Design review of an antibody Fv against a putative secreted protein from Flavobacteriaceae

The target is a putative secreted protein (Por secretion system target) from Flavobacteriaceae.

Target sequence: MKHIYFFLIFTAVFCLSVQNGFAQDNPSINYPKQNIEGLSVFPNPVGNNASTVYITSSNKFAIKKVAIYNVLGKQIKSTITTRKELDISSLNSGVYILKITEGTVSETRKLVIK

Starting heavy and light chains, each numbered sequentially: VH: QVQLQESGPGLVKPSETLSLTCTVSGFSISRYNWHWVRQAPGKGLEWLGVIYYSGRTDYNTPFTSRLTISVDTSKNQFSLKLSSVTAADTAVYYCAREINNYLDHWGQGTLVTVSS VL: EIVLTQSPDFQSVTPKEKVTITCRASQSVAPFLHWYQQKPDQSPKLLIKHASTLHSGIPSRFSGSGSGTDFTLTINSLEAEDAATYYCQQDYSGPETFGQGTKLEIK

Co-folded model of the target and the binder:
Amino acid sequence: MKHIYFFLIFTAVFCLSVQNGFAQDNPSINYPKQNIEGLSVFPNPVGNNASTVYITSSNKFAIKKVAIYNVLGKQIKSTITTRKELDISSLNSGVYILKITEGTVSETRKLVIK
Amino acid sequence: QVQLQESGPGLVKPSETLSLTCTVSGFSISRYNWHWVRQAPGKGLEWLGVIYYSGRTDYNTPFTSRLTISVDTSKNQFSLKLSSVTAADTAVYYCAREINNYLDHWGQGTLVTVSS
Amino acid sequence: EIVLTQSPDFQSVTPKEKVTITCRASQSVAPFLHWYQQKPDQSPKLLIKHASTLHSGIPSRFSGSGSGTDFTLTINSLEAEDAATYYCQQDYSGPETFGQGTKLEIK
């Protein structure tokens, strides 16, 4: 994560950068996204004999990190992909929480496997 | 709340370039995927192509040599250019927004007639 | 290219009846199959997304079902304003395609 300096470049840039001198705000700087636009997980609920659910968003070519948690908060599985298919064949019936990350933005979705 | 409006000439001569613009209001054009679909009189819907969030485009196979879809973020608009038109290109042209694998908002459509 | 074939092409129907329209894909597209309604001289309007999810603001008399290659749009208790042409559409893989349409008329 080295981030800082340069970009600070930017990212921060965003935040600051174009903001030269590093310590100042510039009204023309774009604000970071706060959500994953168009994020959807389907089918949901999904049948217990299904092997796949689909995760899609408006940014179709983005790399997504998908972490699957049980209701107790334990991470069951994690994957990094650009594909829309999520393999659920190893999951039992139950309720799961998906944490989906694109870049620096994360959202969660409840997944119900019948 | 999101509105799409097609604009451009209603009459185009054969062999010329059909040029249309879709003006988007109610949301930023740089956040979704944007499609062109047409419908010849009395016929079904025909998908022409899409410009993605990333700037990438995909075109339907018959149009790959003639179709260009582009975006102008400063005007919140995206455009279609179809070169070397014939009477077969006479149709109502729709622009549409893709949010998640489906076209949830459509423009009202504009008829373009290709005639000598 | 994935071909979508709708059936029937045309149906004359009586109000209050149940109407069923089918869409068959030349290869599996589930669940990336969507349904649109187009009234005369109007633009298409999304009804059903992802095979079975009703779009916001669409009356509950509309429903979708199906998987793999075979999909159905159902209108329970047809209303007069449902006279329109209905299209299925897939976006599972490019190029995106539409069915040829099913026109419903009121008797």
């Amino acid at each position: 994560m080295k981030h800082i300096y340069f970009f600070l470049i930017f990212t921060a840039v965003f935040c600051l950068s174009v903001q030269n001198g590093f310590a100042q705000d510039n009204p023309s700087i774009n604000y970071p996204k706060q959500n994953i636009e168009g994020l959807s997980v389907f089918p949901n609920p999904v049948g217990n004999n299904a092997s796949t659910v689909y995760i899609t968003s408006s940014n179709k070519f983005a790399i997504k990190k998908v972490a699957i948690y049980n209701v107790l908060g334990k991470q069951i599985k994690s994957t990094i992909t650009t594909r829309k298919e999520l393999d659920i064949s190893s999951l039992n019936s139950g309720v799961y929480i998906l944490k989906i990350t694109e870049g620096t933005v994360s959202e969660t979705r409840k997944l119900v496997i019948k | 709340q999101v509105q799409l409006q097609e604009s451009g000439p209603g009459l185009v001569k054969p062999s010329e370039t059909l040029s249309l613009t879709c003006t988007v209001s109610g949301f930023s054009i740089s956040r979704y995927n944007w499609h062109w679909v047409r419908q010849a009189p009395g016929k079904g819907l025909e998908w022409l192509g899409v410009i993605y969030y990333s700037g990438r485009t995909d075109y339907n196979t018959p149009f790959t040599s003639r179709l260009t879809i582009s975006v102008d973020t400063s005007k919140n608009q995206f455009s279609l250019k179809l070169s070397s038109v014939t009477a077969a290109d006479t149709a109502v042209y729709y622009c549409a927004r893709e949010i998640n694998n489906y076209l949830d908002h459509w423009g009202q459509g504009t008829l373009v007639t290709v005639s000598s | 290219e994935i071909v979508l074939t709708q059936s029937p092409d045309f149906q004359s129907v009586t109000p209050k009846e149940k109407v069923t329209i089918t869409c068959r894909a030349s290869q599996s597209v589930a669940p990336f199959l969507h349904w649109y309604q187009q009234k005369p001289d109007q633009s298409p309007k999304l009804l059903i997304k992802h095979a079975s999810t009703l779009h916001s603001g669409i009356p509950s008399r509309f429903s979708g079902s199906g998987s793999g290659t075979d999909f159905t749009l159902t209108i329970n208790s047809l209303e007069a304003e449902d006279a329109a042409t209905y299209y299925c559409q897939q976006d599972y893989s490019g190029p995106e395609t539409f069915g040829q349409g099913t026109k419903l008329e009121i008797k």

Every structure and every effect on binding here is a computational prediction, not a measurement.

Round 1. Heavy Y52W replaces a tyrosine that rests against target Lys60 and Phe61. Basically, the mutation pushes predicted binding sharply downward. The variant cannot be placed on the target with confidence, so its contacts are unknown. The larger indole may simply not fit this site.

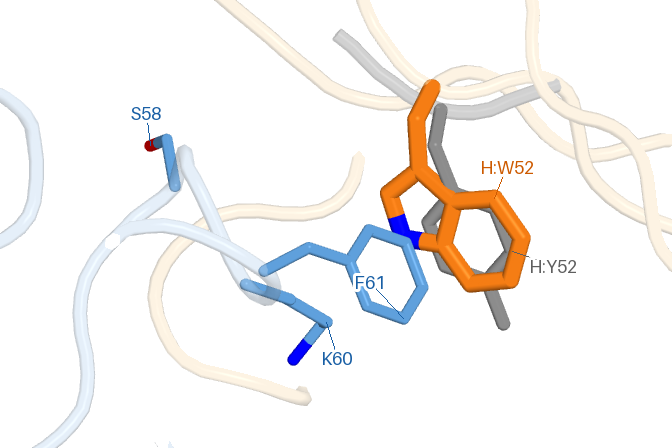
Heavy Y52W laid onto the earlier pose near target Ser58, Lys60 and Phe61, with the old side chain gray, the new one orange and target residues blue. These views use one predicted model apiece and draw its polar contacts as dashes; some don't hold up in repeat predictions, and the text doesn't count them.

Round 2. Heavy Y32K + heavy I99H + light Y92D alters three loops. Heavy Tyr32 touches and hydrogen-bonds to target Glu37, the heavy Ile99 backbone bonds to target Ser58, and light Tyr92 meets target Lys84 through packing and a backbone hydrogen bond. With these mutations, the binder is predicted to grip the target about the same, and they are not kept. Heavy Lys32 and light Asp92 form salt bridges with target Glu37 and Lys84, respectively. However, the pose shifts, and heavy His99, Asn100 and Asn101 lose their respective bonds to target Ser58, Gly38 and Thr56. The gains and losses may cancel.

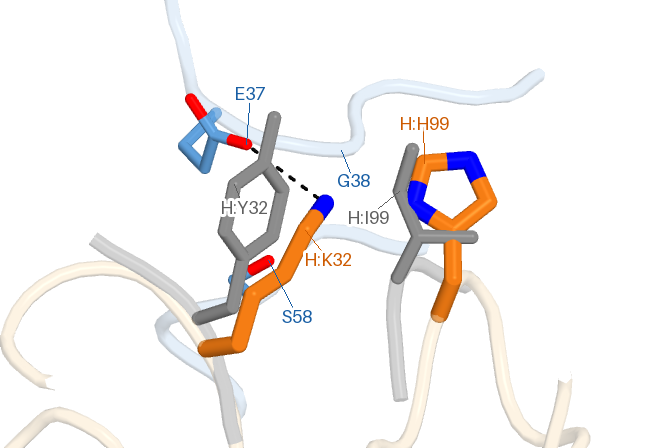
Heavy Y32K + heavy I99H with target Glu37, Gly38 and Ser58.

Round 3. Heavy Y52H puts a smaller ring where tyrosine contacts target Lys60 and Phe61. For this mutation, computed binding is steady, and the starting design stays. Heavy His52 keeps the Phe61 contact in a shifted pose but gives up Lys60. Together with the tryptophan result, this suggests that a modest ring suffices and extra bulk is costly.

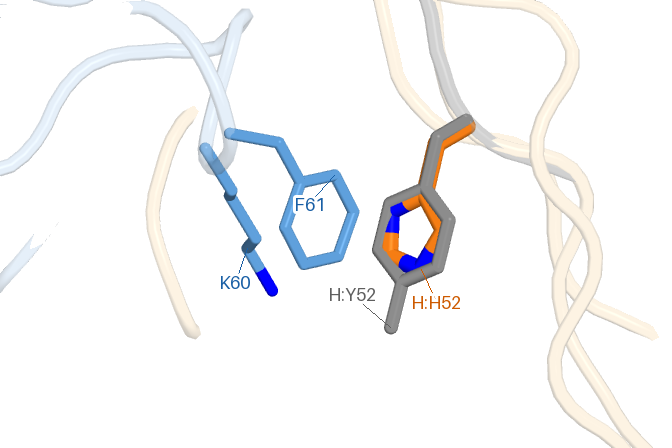
Heavy Y52H with target Lys60 and Phe61, the old binder laid onto the new pose.

Round 4. Heavy N33Y replaces an asparagine that hydrogen-bonds to the backbone of target Ser58. Under this mutation, the interface is expected to become much weaker. No reliable pose emerges. A short amide can sit close to a backbone, whereas tyrosine probably crowds the spot and cannot reproduce the bond.

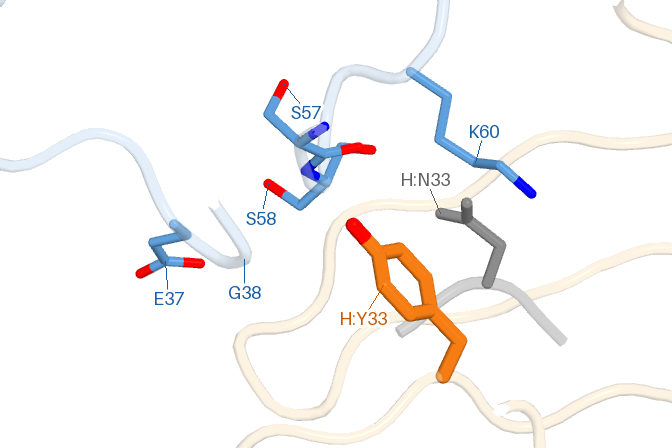
Heavy N33Y with target Glu37, Gly38, Ser57, Ser58 and Lys60.

Round 5. Heavy I99L moves the side-chain branch of a residue whose backbone bonds to target Ser58. Should it be made, recognition is predicted to continue essentially unaltered, so isoleucine stays. The bond survives a shift in pose, and heavy Leu99 and Asn100 both settle against target Gly38. This extra packing apparently adds little.

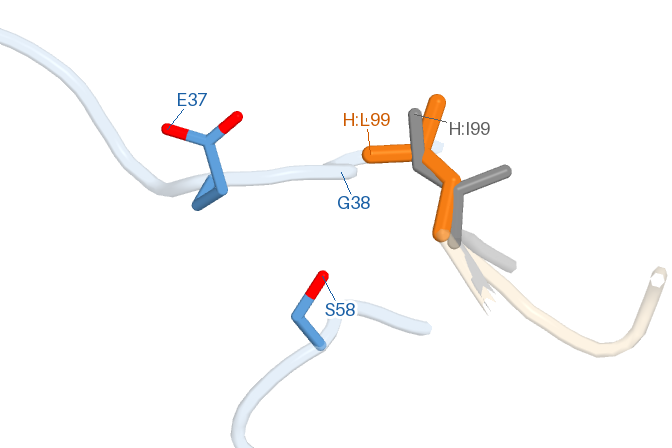
Heavy I99L with target Glu37, Gly38 and Ser58.

Round 6. Heavy N33Q lengthens the amide side chain that bonds to the target Ser58 backbone. With it in place, the modelled target is engaged far worse than by the best design so far. The complex has no dependable arrangement. Since glutamine keeps the amide yet fares poorly like tyrosine, this position probably demands asparagine's exact reach.

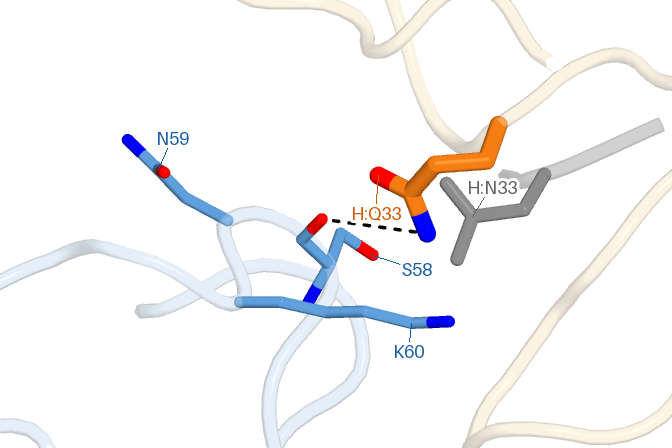
Heavy N33Q with target Ser58, Asn59 and Lys60.

Round 7. Light P31H replaces a proline lying against target Phe42 and Tyr54. The mutation pushes predicted binding strongly upward, making this the best design so far. Light His31 contacts target Phe42 and Pro43. As the pose shifts, light Ala30 takes over the contact with target Tyr54, and heavy Asn100 nestles against target Gly38. Broader coverage of the aromatic patch is a likely reason for the gain.

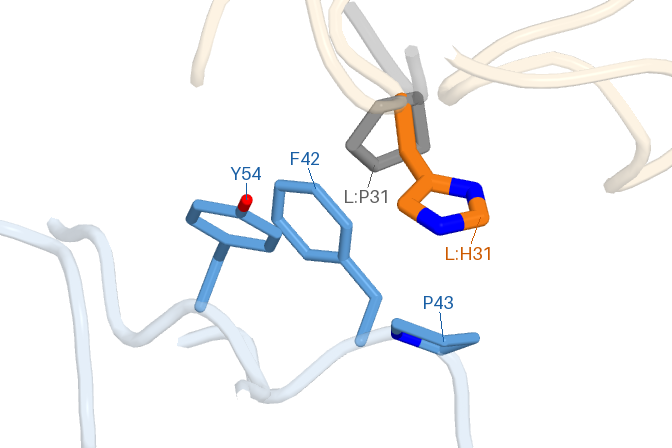
Light P31H with target Phe42, Pro43 and Tyr54.

Round 8. Heavy Y53L replaces a tyrosine that now sits against target Ser58 and Asn59. With leucine, the binder is predicted to grip the target better, and the mutation is carried forward. Heavy Leu53 touches the same residues, so the contacts do not explain the gain. A smaller side chain may fit this loop more easily.

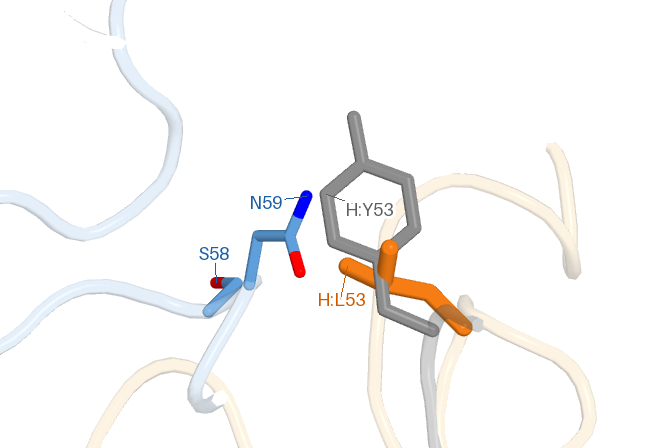
Heavy Y53L with target Ser58 and Asn59, the old binder laid onto the new pose.

Round 9. Heavy N33D + heavy Y52R + heavy R56F changes residues facing one target loop. The asparagine bonds to the target Ser58 backbone, the tyrosine touches target Lys60 and Phe61, and the arginine also touches Phe61. For this combination, computed binding is far lower. No trustworthy pose results, and the loss cannot be assigned to one mutation. Aspartate lacks asparagine's side-chain hydrogen-bond donor, and arginine near target Lys60 could be repelled.

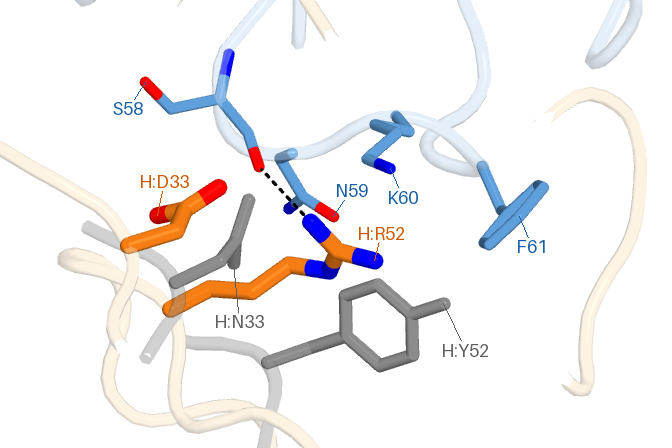
Heavy N33D + heavy Y52R with target Ser58, Asn59, Lys60 and Phe61.

Round 10. Light G94P restricts the backbone at a position with no consistent target contact. Under this mutation, the interface is expected to become neither stronger nor weaker, and glycine stays. Proline makes no lasting contact either, which probably explains the indifference.

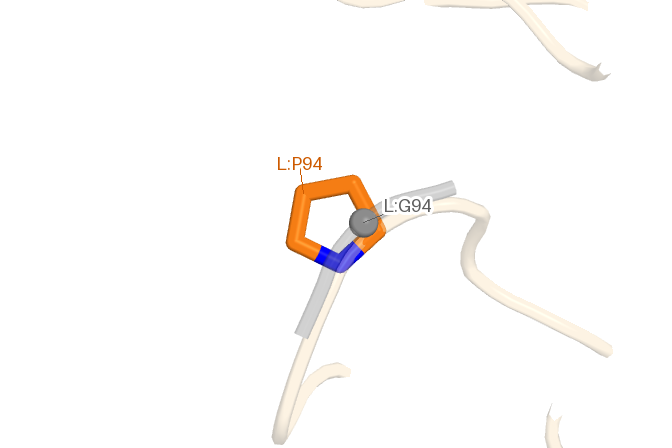
Light G94P, with no target residue close enough to be drawn.

Round 11. Light F32V replaces a ring that contacts target Phe42, Tyr54, Thr56 and Lys84. Should it be made, recognition is predicted to deteriorate severely. Valine reaches only Phe42, and heavy Asn101 loses its packing against target Thr56. A new salt bridge between light Asp91 and target Lys60 does not compensate. The broad phenyl ring seems to fill space that valine leaves empty.

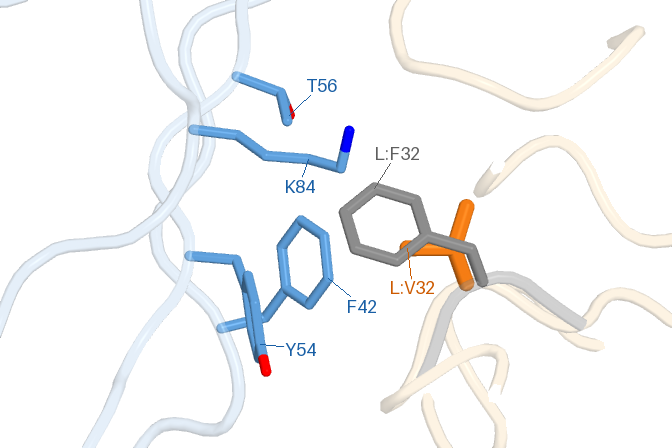
Light F32V with target Phe42, Tyr54, Thr56 and Lys84.

Round 12. Heavy R56F, now alone, replaces the arginine lying against target Phe61. With it in place, the modelled target is engaged far worse than by the best design so far. The pose is too uncertain to give contacts. Arginine's flexible chain may fit around Phe61 in a way that a rigid ring cannot. This mutation could account for round 9, although that does not clear its companions.

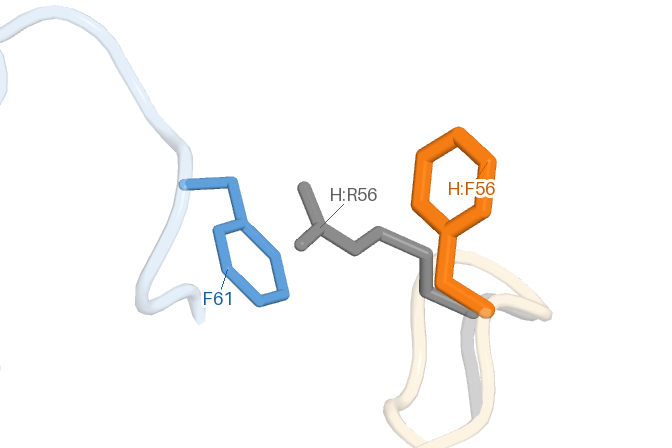
Heavy R56F laid onto the earlier pose beside target Phe61.

Round 13. Heavy R56S + heavy N100S + light F32W shortens two side chains and enlarges another. Heavy Arg56 touches target Phe61, heavy Asn100 packs against and bonds to target Gly38 and Thr56, and light Phe32 spans target Phe42, Tyr54, Thr56 and Lys84. Together, the mutations push predicted binding steeply downward. Light Trp32 keeps the same partners, but heavy Ser56 only grazes target Asn59, and heavy Ser100 has no stable contact. The shifted pose adds some packing elsewhere while breaking the bonds from heavy Arg31 and Tyr32 to target Glu37. The serines may be too short, though no mutation is isolated here.

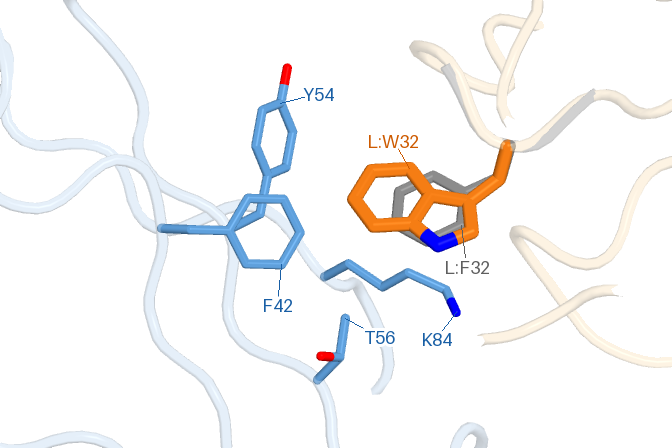
Light F32W with target Phe42, Tyr54, Thr56 and Lys84, the old binder laid onto the new pose.

Round 14. Heavy S54D + heavy N101D + light A51V introduces two acids and a valine. Heavy Ser54 only brushes target Phe61, heavy Asn101 touches and hydrogen-bonds to target Thr56, and light Ala51 has no regular contact. With these mutations, the binder is predicted to grip the target better, and all three are kept. Heavy Asp101 preserves the Thr56 contacts and adds a salt bridge to target Lys60, while the other two positions remain peripheral. That bridge is a plausible cause, but none of the mutations is tested alone.

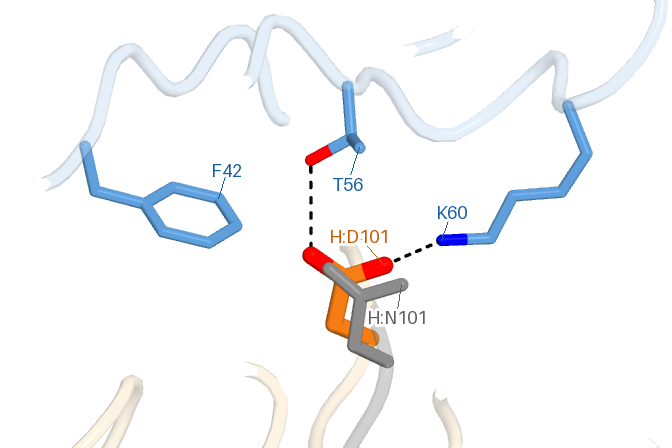
Heavy N101D with target Phe42, Thr56 and Lys60.

Round 15. Heavy L53Y + light H31P + light D91N restores two starting residues and neutralizes an acid. Heavy Leu53 contacts target Ser58 and Asn59, light His31 contacts target Phe42 and Pro43, and light Asp91 just reaches target Lys60. For this set, computed binding is far lower, and it is dropped. Heavy Tyr53 keeps leucine's partners, and light Asn91 skims target Lys60 and Lys84. Light Pro31 trades target Pro43 for Tyr54, light Ala30 and Tyr92 lose packing, and heavy Arg31 lies near the like charge of target Lys33. Undoing two earlier gains probably explains much of the loss, leaving the effect of light D91N unknown.

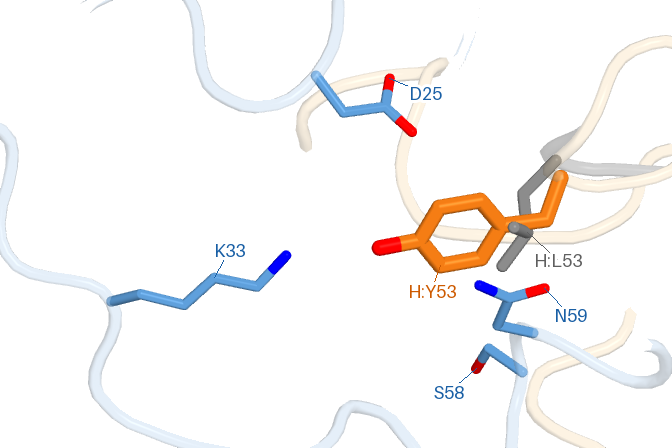
Heavy L53Y with target Asp25, Lys33, Ser58 and Asn59, the old binder laid onto the new pose.

The best design overall comes from round 14 and carries heavy Y53L + heavy S54D + heavy N101D + light P31H + light A51V. It is predicted to bind far better than the starting design, and its interface is modelled with confidence.

Final sequences: VH: QVQLQESGPGLVKPSETLSLTCTVSGFSISRYNWHWVRQAPGKGLEWLGVIYLDGRTDYNTPFTSRLTISVDTSKNQFSLKLSSVTAADTAVYYCAREINDYLDHWGQGTLVTVSS VL: EIVLTQSPDFQSVTPKEKVTITCRASQSVAHFLHWYQQKPDQSPKLLIKHVSTLHSGIPSRFSGSGSGTDFTLTINSLEAEDAATYYCQQDYSGPETFGQGTKLEIK

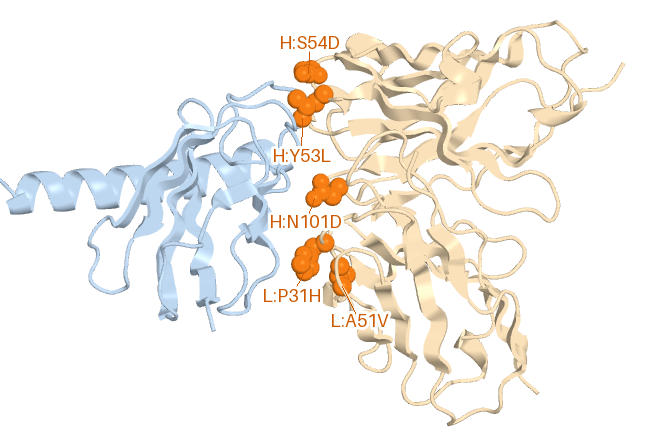
The whole final complex, with the target pale blue, the binder pale orange and the side chains that differ from the start as orange spheres.

On the target strands bearing Phe42, Tyr54 and Thr56, the predictions favor broad coverage by rings. Light Phe32 spans the patch, light His50 adds to the cover on target Phe42, and light His31 extends it to target Pro43 while light Ala30 meets target Tyr54.

Along the target loop from Ser58 to Phe61, they favor closely matched sizes: asparagine at heavy 33, tyrosine or histidine at heavy 52, leucine at heavy 53 and arginine at heavy 56. In the favored design, heavy Glu98 and Asp101 give target Lys60 acidic partners, heavy Asn100 links target Gly38 and Thr56, and heavy Arg31 and Tyr32 hold target Glu37.

The predictions argue against larger residues at heavy 33, tryptophan at heavy 52, phenylalanine at heavy 56, proline at light 31 and a small side chain such as valine at light 32. New salt bridges look most promising when the existing hydrogen bonds survive.